A phenylalanine on one of the target's strands lay at the heart of this site, offering a binder both a ring to lean on and a backbone to hydrogen-bond with. The target was a DUF6916 domain-containing protein, and the binder a helical miniprotein of 90 residues. Every structure and outcome here was computed, and none was tested at the bench.

The target's sequence: MTERLEKAAFAENLNTKFLLRPDDEHIIELELTKIREVESEPDHEQFALVFHGPANVYLPQRIYPLEHERMGAISLFLVPTGRGENGFIYEAVFNRFIK

The starting binder: MDLIKEILEEIRKAIEEKRPDKPEAVIDLIEEIVEEKEDEAEDEEELDILRFFASSLFNLVIELEDEEDFYDEVLEFIERLYEKVEKEND

Computed backbone of the complex, before any changes:
Amino acid sequence: MTERLEKAAFAENLNTKFLLRPDDEHIIELELTKIREVESEPDHEQFALVFHGPANVYLPQRIYPLEHERMGAISLFLVPTGRGENGFIYEAVFNRFIK
Amino acid sequence: MDLIKEILEEIRKAIEEKRPDKPEAVIDLIEEIVEEKEDEAEDEEELDILRFFASSLFNLVIELEDEEDFYDEVLEFIERLYEKVEKEND
């Protein structure tokens, strides 16, 4: 149940910005633009959070500590998956087997 | 994908052999294996597969790190994912 609230919590915060602070002097804004459902079977769920980041910063795949005004501190492993018109695109993939 | 199955076997074997005592140590172990495979990758398609797969594993570990049976849950997840990938390759 708590895991489902986490997915739903992200859905309530679509098109909002999650902040990354690589150091005290820099803030990188990542906008949650989409939740993509990859797999939905009775015993297996796979979905991805899609973030859009700025064009002047490239984030290598890594666990990133993010901050959000409503959701608080959330650590996510982000993977660069492409480049859009105005910046880089990243995904955090979740893979859950239901018992 | 044989690459995904190979990585899953390496992670499972390393966890079983080294028996890391903390969730952070498991994260470090998986990160080391994934980074090594990425350094060995020769094309972008292989890198894309590794990156997508790594995201799934690390976010799982982050979700489970507060569980008392963390190791059993991670190993069970790896086994179920390995079986699913194997069946999909038929």

The binder's third helix lay across target F77 and V93, and its fourth helix covered target F97. The binder had an F77 of its own, so I'll keep the two apart.

The first variant made F52L, A54E and S56A in helix 3. F52 had rested on target Q46 and V93, A54 had grazed target F77, and S56 had met target V93 and N95. Predicted binding was weaker. No reliable pose emerged, so no single change could be blamed.

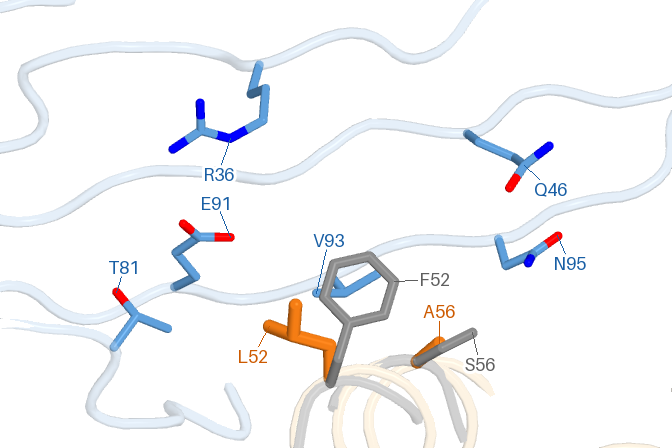
F52L and S56A near target Q46, V93 and N95, with old side chains gray, new ones orange and target residues blue. Throughout, dashed lines are the polar contacts of just the one model drawn; the text goes by what most predictions agree on, which may be fewer bonds.

In helix 4, F77L and L81F swapped two binder residues that lay against target F97, the first also touching N95. The modelled interaction got weaker, and the binder's placement became uncertain. Perhaps the arrangement of these hydrophobic groups mattered as much as their total bulk.

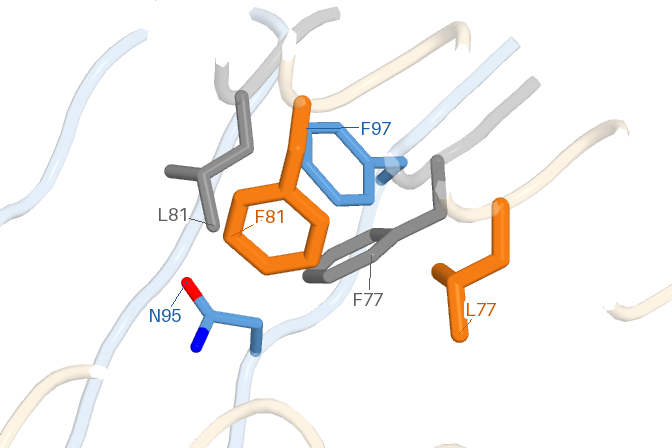
F77L and L81F beside target N95 and F97.

E76S replaced a helix 4 glutamate that only brushed target K99. Predicted binding held about level. The serine found no lasting partner, suggesting that little depended on this position.

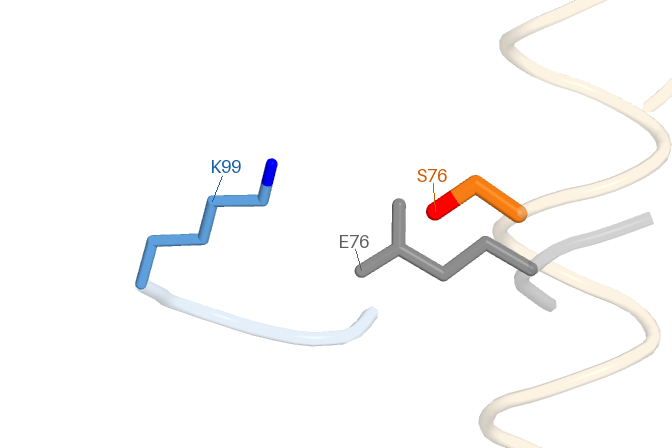
E76S near target K99.

Next, F52L alone removed the ring touching target Q46 and V93. The prediction hardly moved. Leucine kept V93 and reached target E91, so a smaller hydrophobic side chain apparently sufficed.

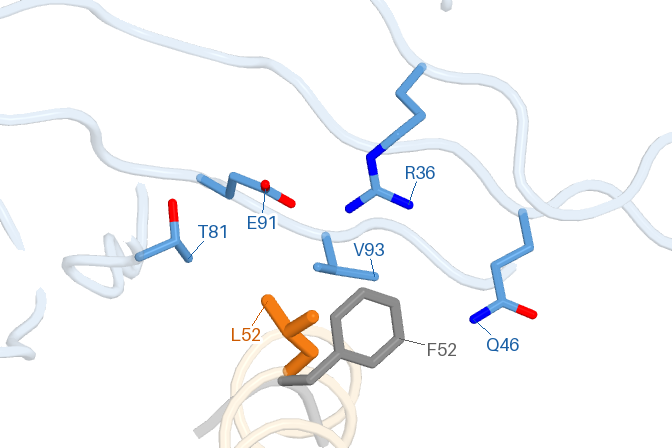
F52L among target Q46, E91 and V93.

F58I replaced a helix 3 ring that leaned on target F77. This was predicted to boost binding, and it was carried forward. Isoleucine touched both target F77 and I63, its branched shape probably fitting that hydrophobic patch better.

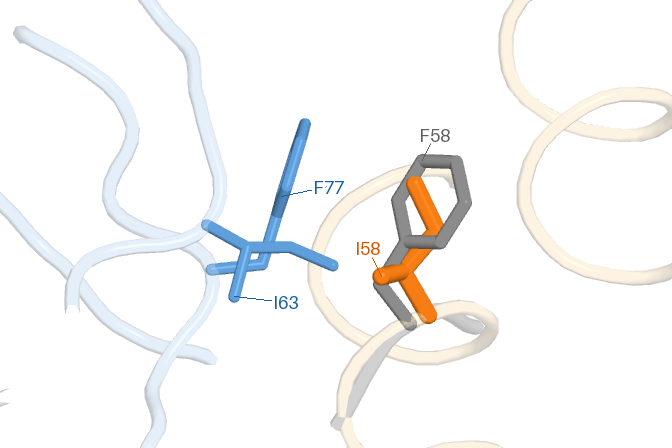
F58I with target I63 and F77.

K84R changed a helix 4 lysine that, in this design, formed salt bridges to target E39 and E41 and touched H44. The modelled interaction stayed much the same. Arginine kept E39, lost E41 and hydrogen-bonded to H44, plausibly an even trade.

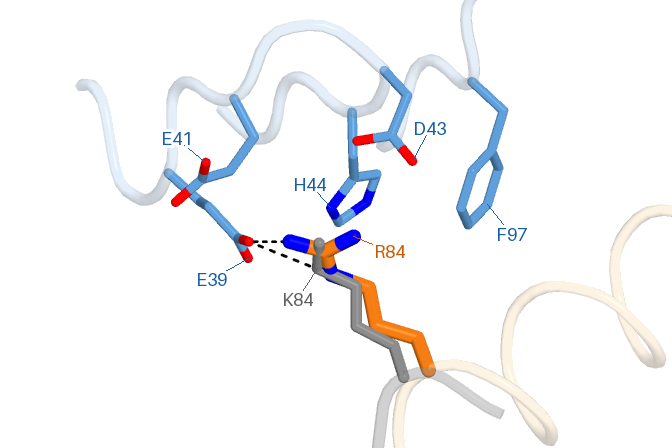
K84R facing target E39, E41 and H44.

K13D, L60N and F77Q came together, in helices 1, 3 and 4. Of the old residues, only binder F77 had steady partners, target N95 and F97. Predicted binding was essentially unchanged. N60 and Q77 hydrogen-bonded to the backbone of target N95 and F97 respectively, while binder I62 lost target S75, so gains and losses may have cancelled.

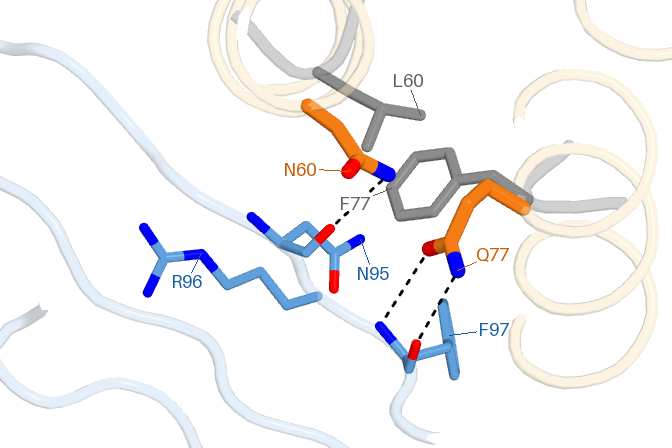
F77Q and L60N along target N95, R96 and F97.

Another variant combined A54R and R51A with F77Q. R51 had rested on target V79, A54 had skimmed target F77, and binder F77 had covered target N95 and F97. The modelled interaction got much stronger, making this the best design so far. A51 made only glancing contact, R54 lay against target F77, and Q77 both touched target F97 and bonded to its backbone. Elsewhere, binder E63 settled against target L5 and R96, F52 shifted toward target T81, and E38 lost its bond to target Q61. Arginine pairs well with aromatic rings, and glutamine with exposed backbone, so either may have helped, but no change was isolated.

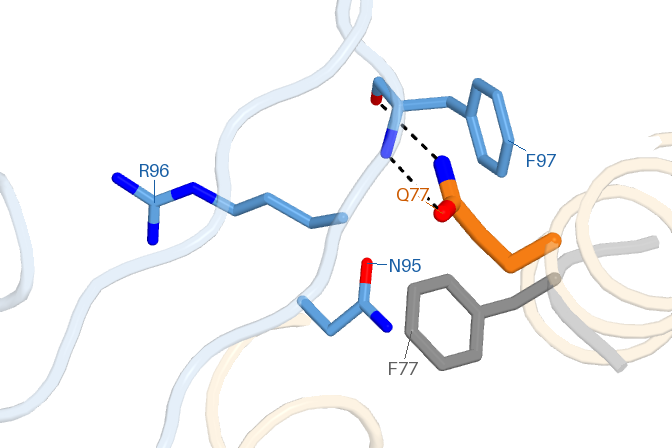
F77Q beside target N95, R96 and F97.

From there came F52L, S55W and R80I. F52 had touched target T81 and V93, S55 in helix 3 had hydrogen-bonded to the backbone of target F77 and V93, and R80 in helix 4 had paired with target D43 while leaning on F97. Predicted binding was far weaker, with no dependable pose. Tryptophan probably could not fit the serine's niche, though losing the salt bridge may also have hurt.

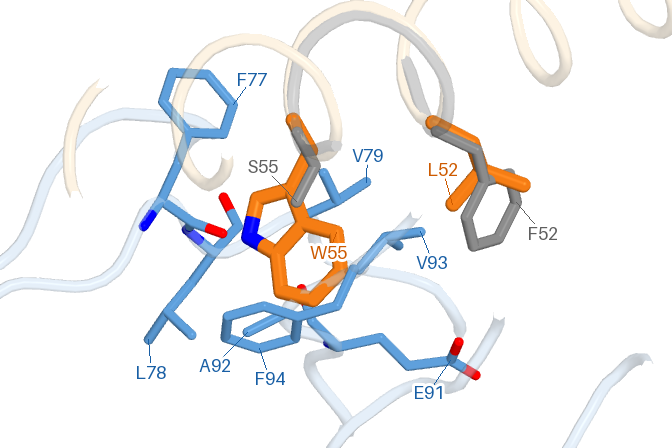
S55W and F52L, overlaid on the earlier design's pose, near target F77, V79 and V93.

E63M replaced a helix 3 glutamate that touched target L5 and formed a salt bridge with R96. The change was predicted to diminish binding. Methionine lay against target F94 and R96, which apparently did not repay the lost charge pair in this design.

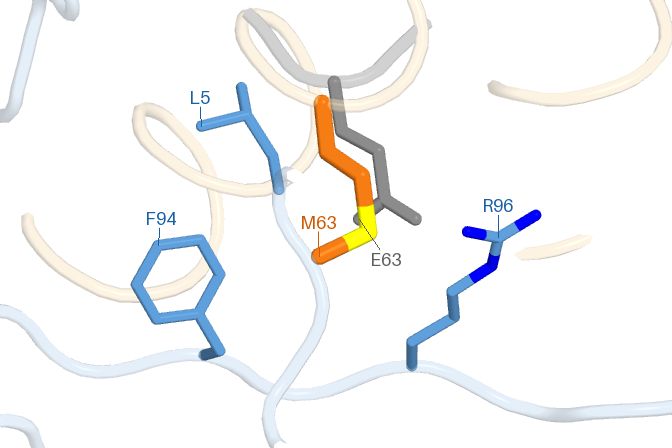
E63M among target L5, F94 and R96.

F52L returned with E76D. F52 had contacted target T81 and V93, while E76 had no regular partner. Predicted binding was stronger, and both changes were kept. L52 retained only V93 and D76 stayed free, so the contacts did not explain the gain, especially as F52L alone had earlier been neutral.

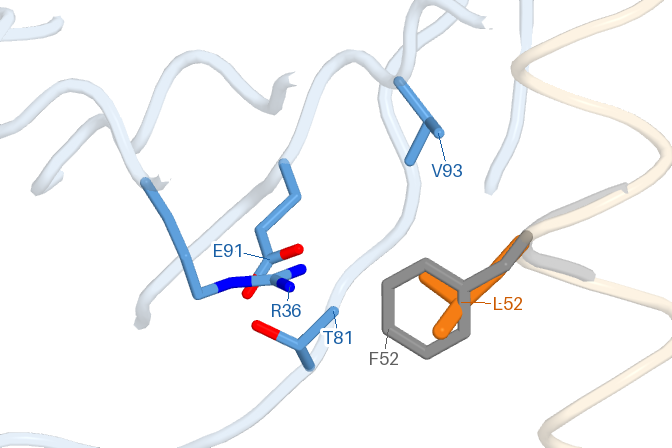
F52L near target T81, E91 and V93.

Then came E31L, I58L and N59F. E31 in helix 2 had brushed target F77, I58 had spanned target I63 and F77, and N59 in helix 3 had bonded to the backbone of target F77 and V93. The modelled interaction got far weaker, and no trustworthy pose remained. A phenylalanine side chain cannot make those hydrogen bonds, which made N59F the likeliest cause, though an unproven one.

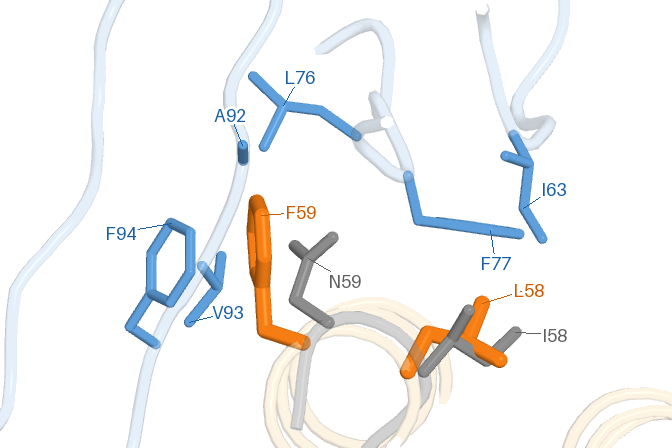
N59F and I58L, overlaid on the earlier design's pose, with target I63, F77 and V93.

S56F and E65D altered two helix 3 residues, a serine touching target V93 and a glutamate with no steady contact. The pair was predicted to diminish binding sharply. F56 reached target V93, F94 and N95, but binder L52 lost V93 and binder E73 lost its salt bridge to target K99. The ring may have wedged the surfaces out of alignment.

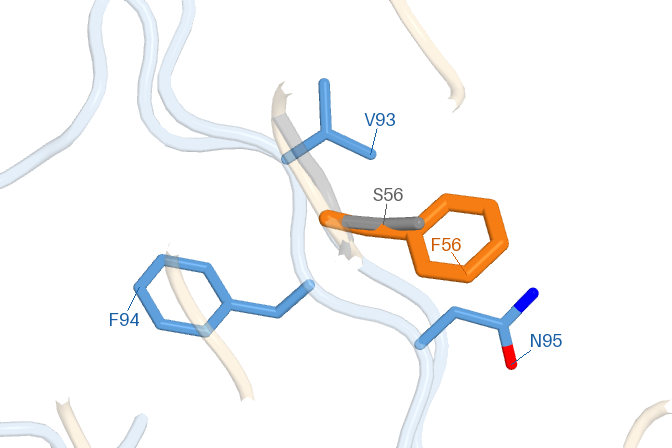
S56F against target V93, F94 and N95.

S55Y, on its own, replaced the serine bonded to the backbone of target F77 and V93. Predicted binding was weaker. Tyrosine touched target Q61, F77 and V79 but made neither bond, and binder R54 came off target F77. Added surface seemed a poor substitute for those hydrogen bonds.

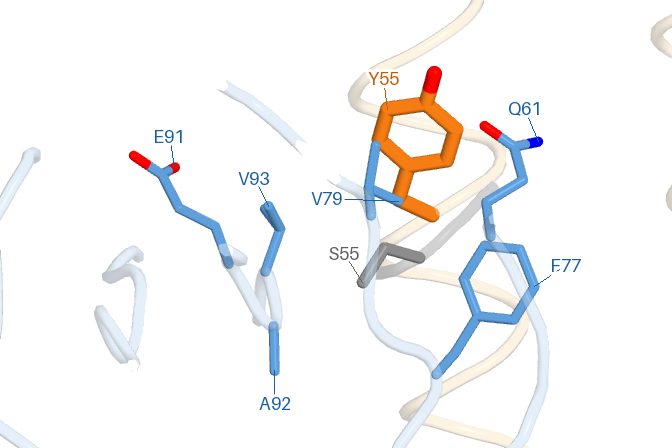
S55Y among target Q61, F77, V79 and V93.

E63M was tried on the updated design, again removing the salt bridge to target R96. This time the prediction stayed about level. Methionine met target F94 and R96, binder L60 also reached R96, and binder K84 bonded to target H44, while binder E73 lost target K99. The exchanges may have balanced.

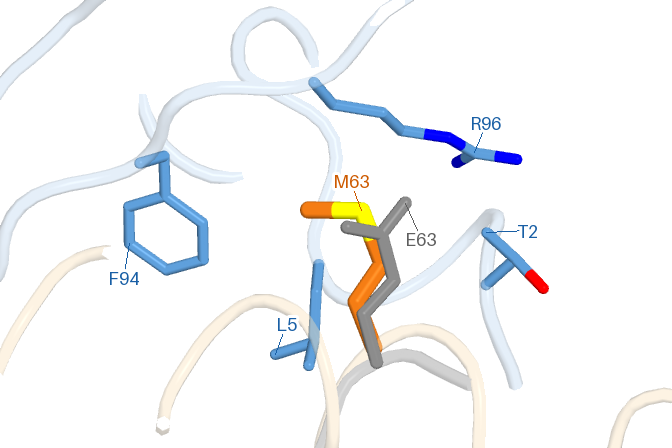
E63M with target T2, L5, F94 and R96.

E31D shortened the glutamate that grazed target F77. It made little difference to predicted binding. Aspartate had no lasting contact, suggesting that the original touch was dispensable.

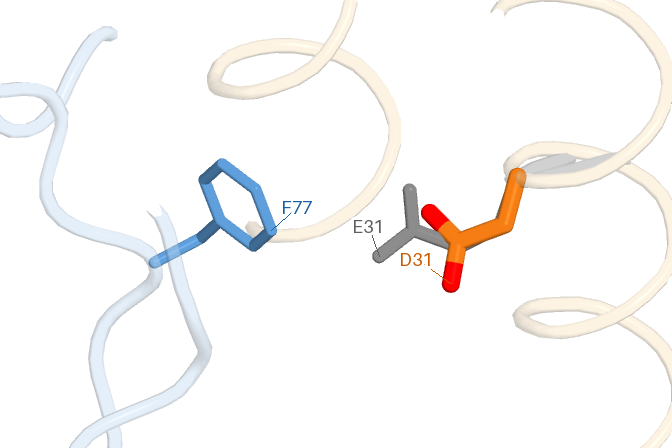
E31D near target F77.

A51R, R54A and Q77F restored three starting residues. A51 had skimmed target Q61 and V79, R54 had lain on target F77, and Q77 had bonded to the backbone of target F97. The modelled interaction got weaker. R51 rested on Q61 and V79, and the restored ring on target N95 and F97, but A54 scarcely reached its partner, the backbone bond vanished, and binder R80 lost target D43. Those losses probably outweighed the new packing.

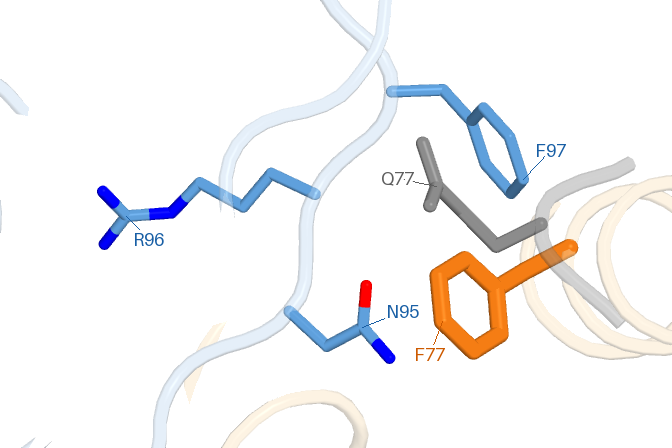
Q77F beside target N95, R96 and F97.

E63H, Q77M and L81V changed the glutamate paired with target R96 and two residues lying on target F97. Predicted binding was much weaker. H63 touched target L5 and F94 and bonded to the backbone of S75, and V81 still met F97. M77, however, only grazed F97, without a backbone bond, and the salt bridges to target R96 and D43 were gone. A loosened hold around F97 was one plausible cause.

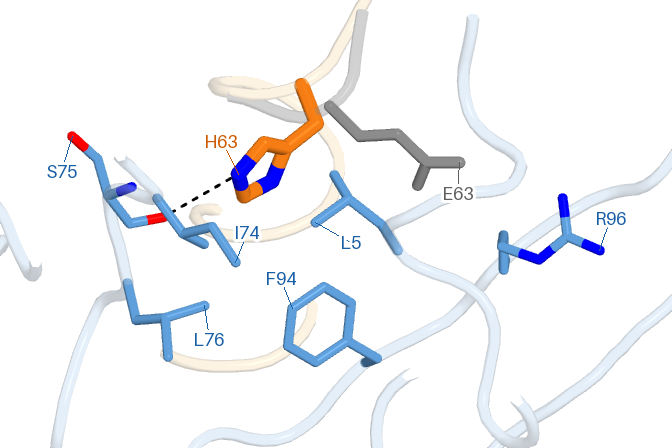
E63H among target L5, S75, F94 and R96.

K5L and E16R, at helix 1 positions with no steady target contact, accompanied E63M, which replaced the salt-bridge partner of target R96. Together they were predicted to boost binding, and all were kept. M63 nestled against target L5, F94 and R96, binder L60 reached R96, and binder K84 bonded to target H44. Since E63M alone had been neutral on this same design, the helix 1 changes presumably contributed indirectly, in a way the contacts left unexplained.

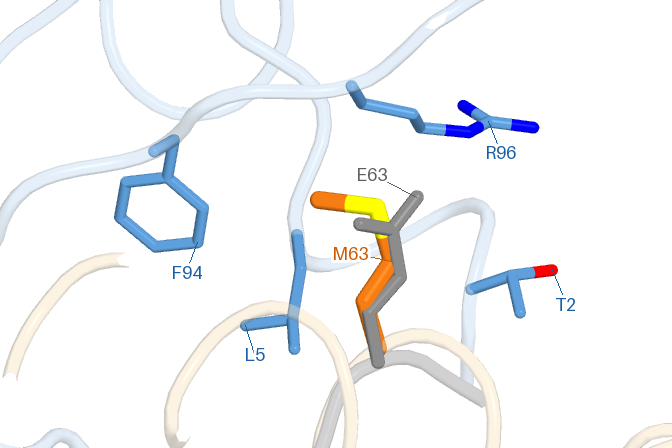
E63M surrounded by target T2, L5, F94 and R96.

That variant was the best overall, with predicted binding far stronger than at the start. It carried K5L, E16R, R51A, F52L, A54R, F58I, E63M, E76D and F77Q.

Its sequence: MDLILEILEEIRKAIREKRPDKPEAVIDLIEEIVEEKEDEAEDEEELDILALFRSSLINLVIMLEDEEDFYDEVLDQIERLYEKVEKEND

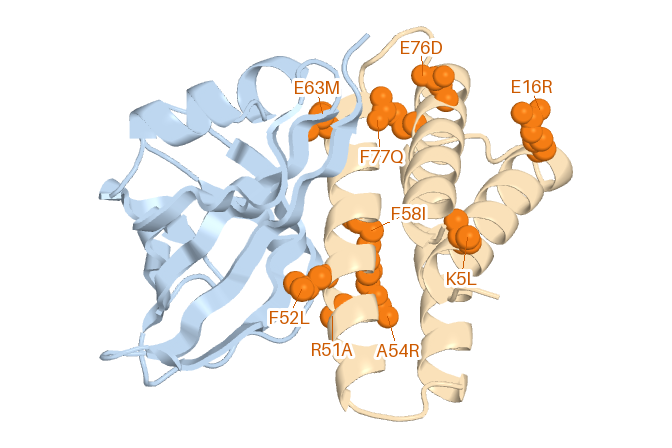
The final complex, with the target pale blue, the binder pale orange and side chains that differ from the start as orange spheres.

So what did this target want? The predictions favored small polar side chains at binder positions 55 and 59, serine and asparagine, bonding to the backbone of target F77 and V93. Around these, they favored isoleucine at 58 for target I63 and F77, and a hydrophobic residue at 52 with serine at 56 against V93. As a set, they preferred alanine at 51, arginine at 54 on target F77, and glutamine at 77 on the backbone of target F97, with binder R80, L81 and K84 gathered around that residue. Position 63 accepted glutamate or methionine, depending on the rest of the design. The things to avoid, by these predictions, were bulky rings at 55, 56 or 59 and combinations that disturbed the hold on target F97, although only the ring at 55 was tested alone.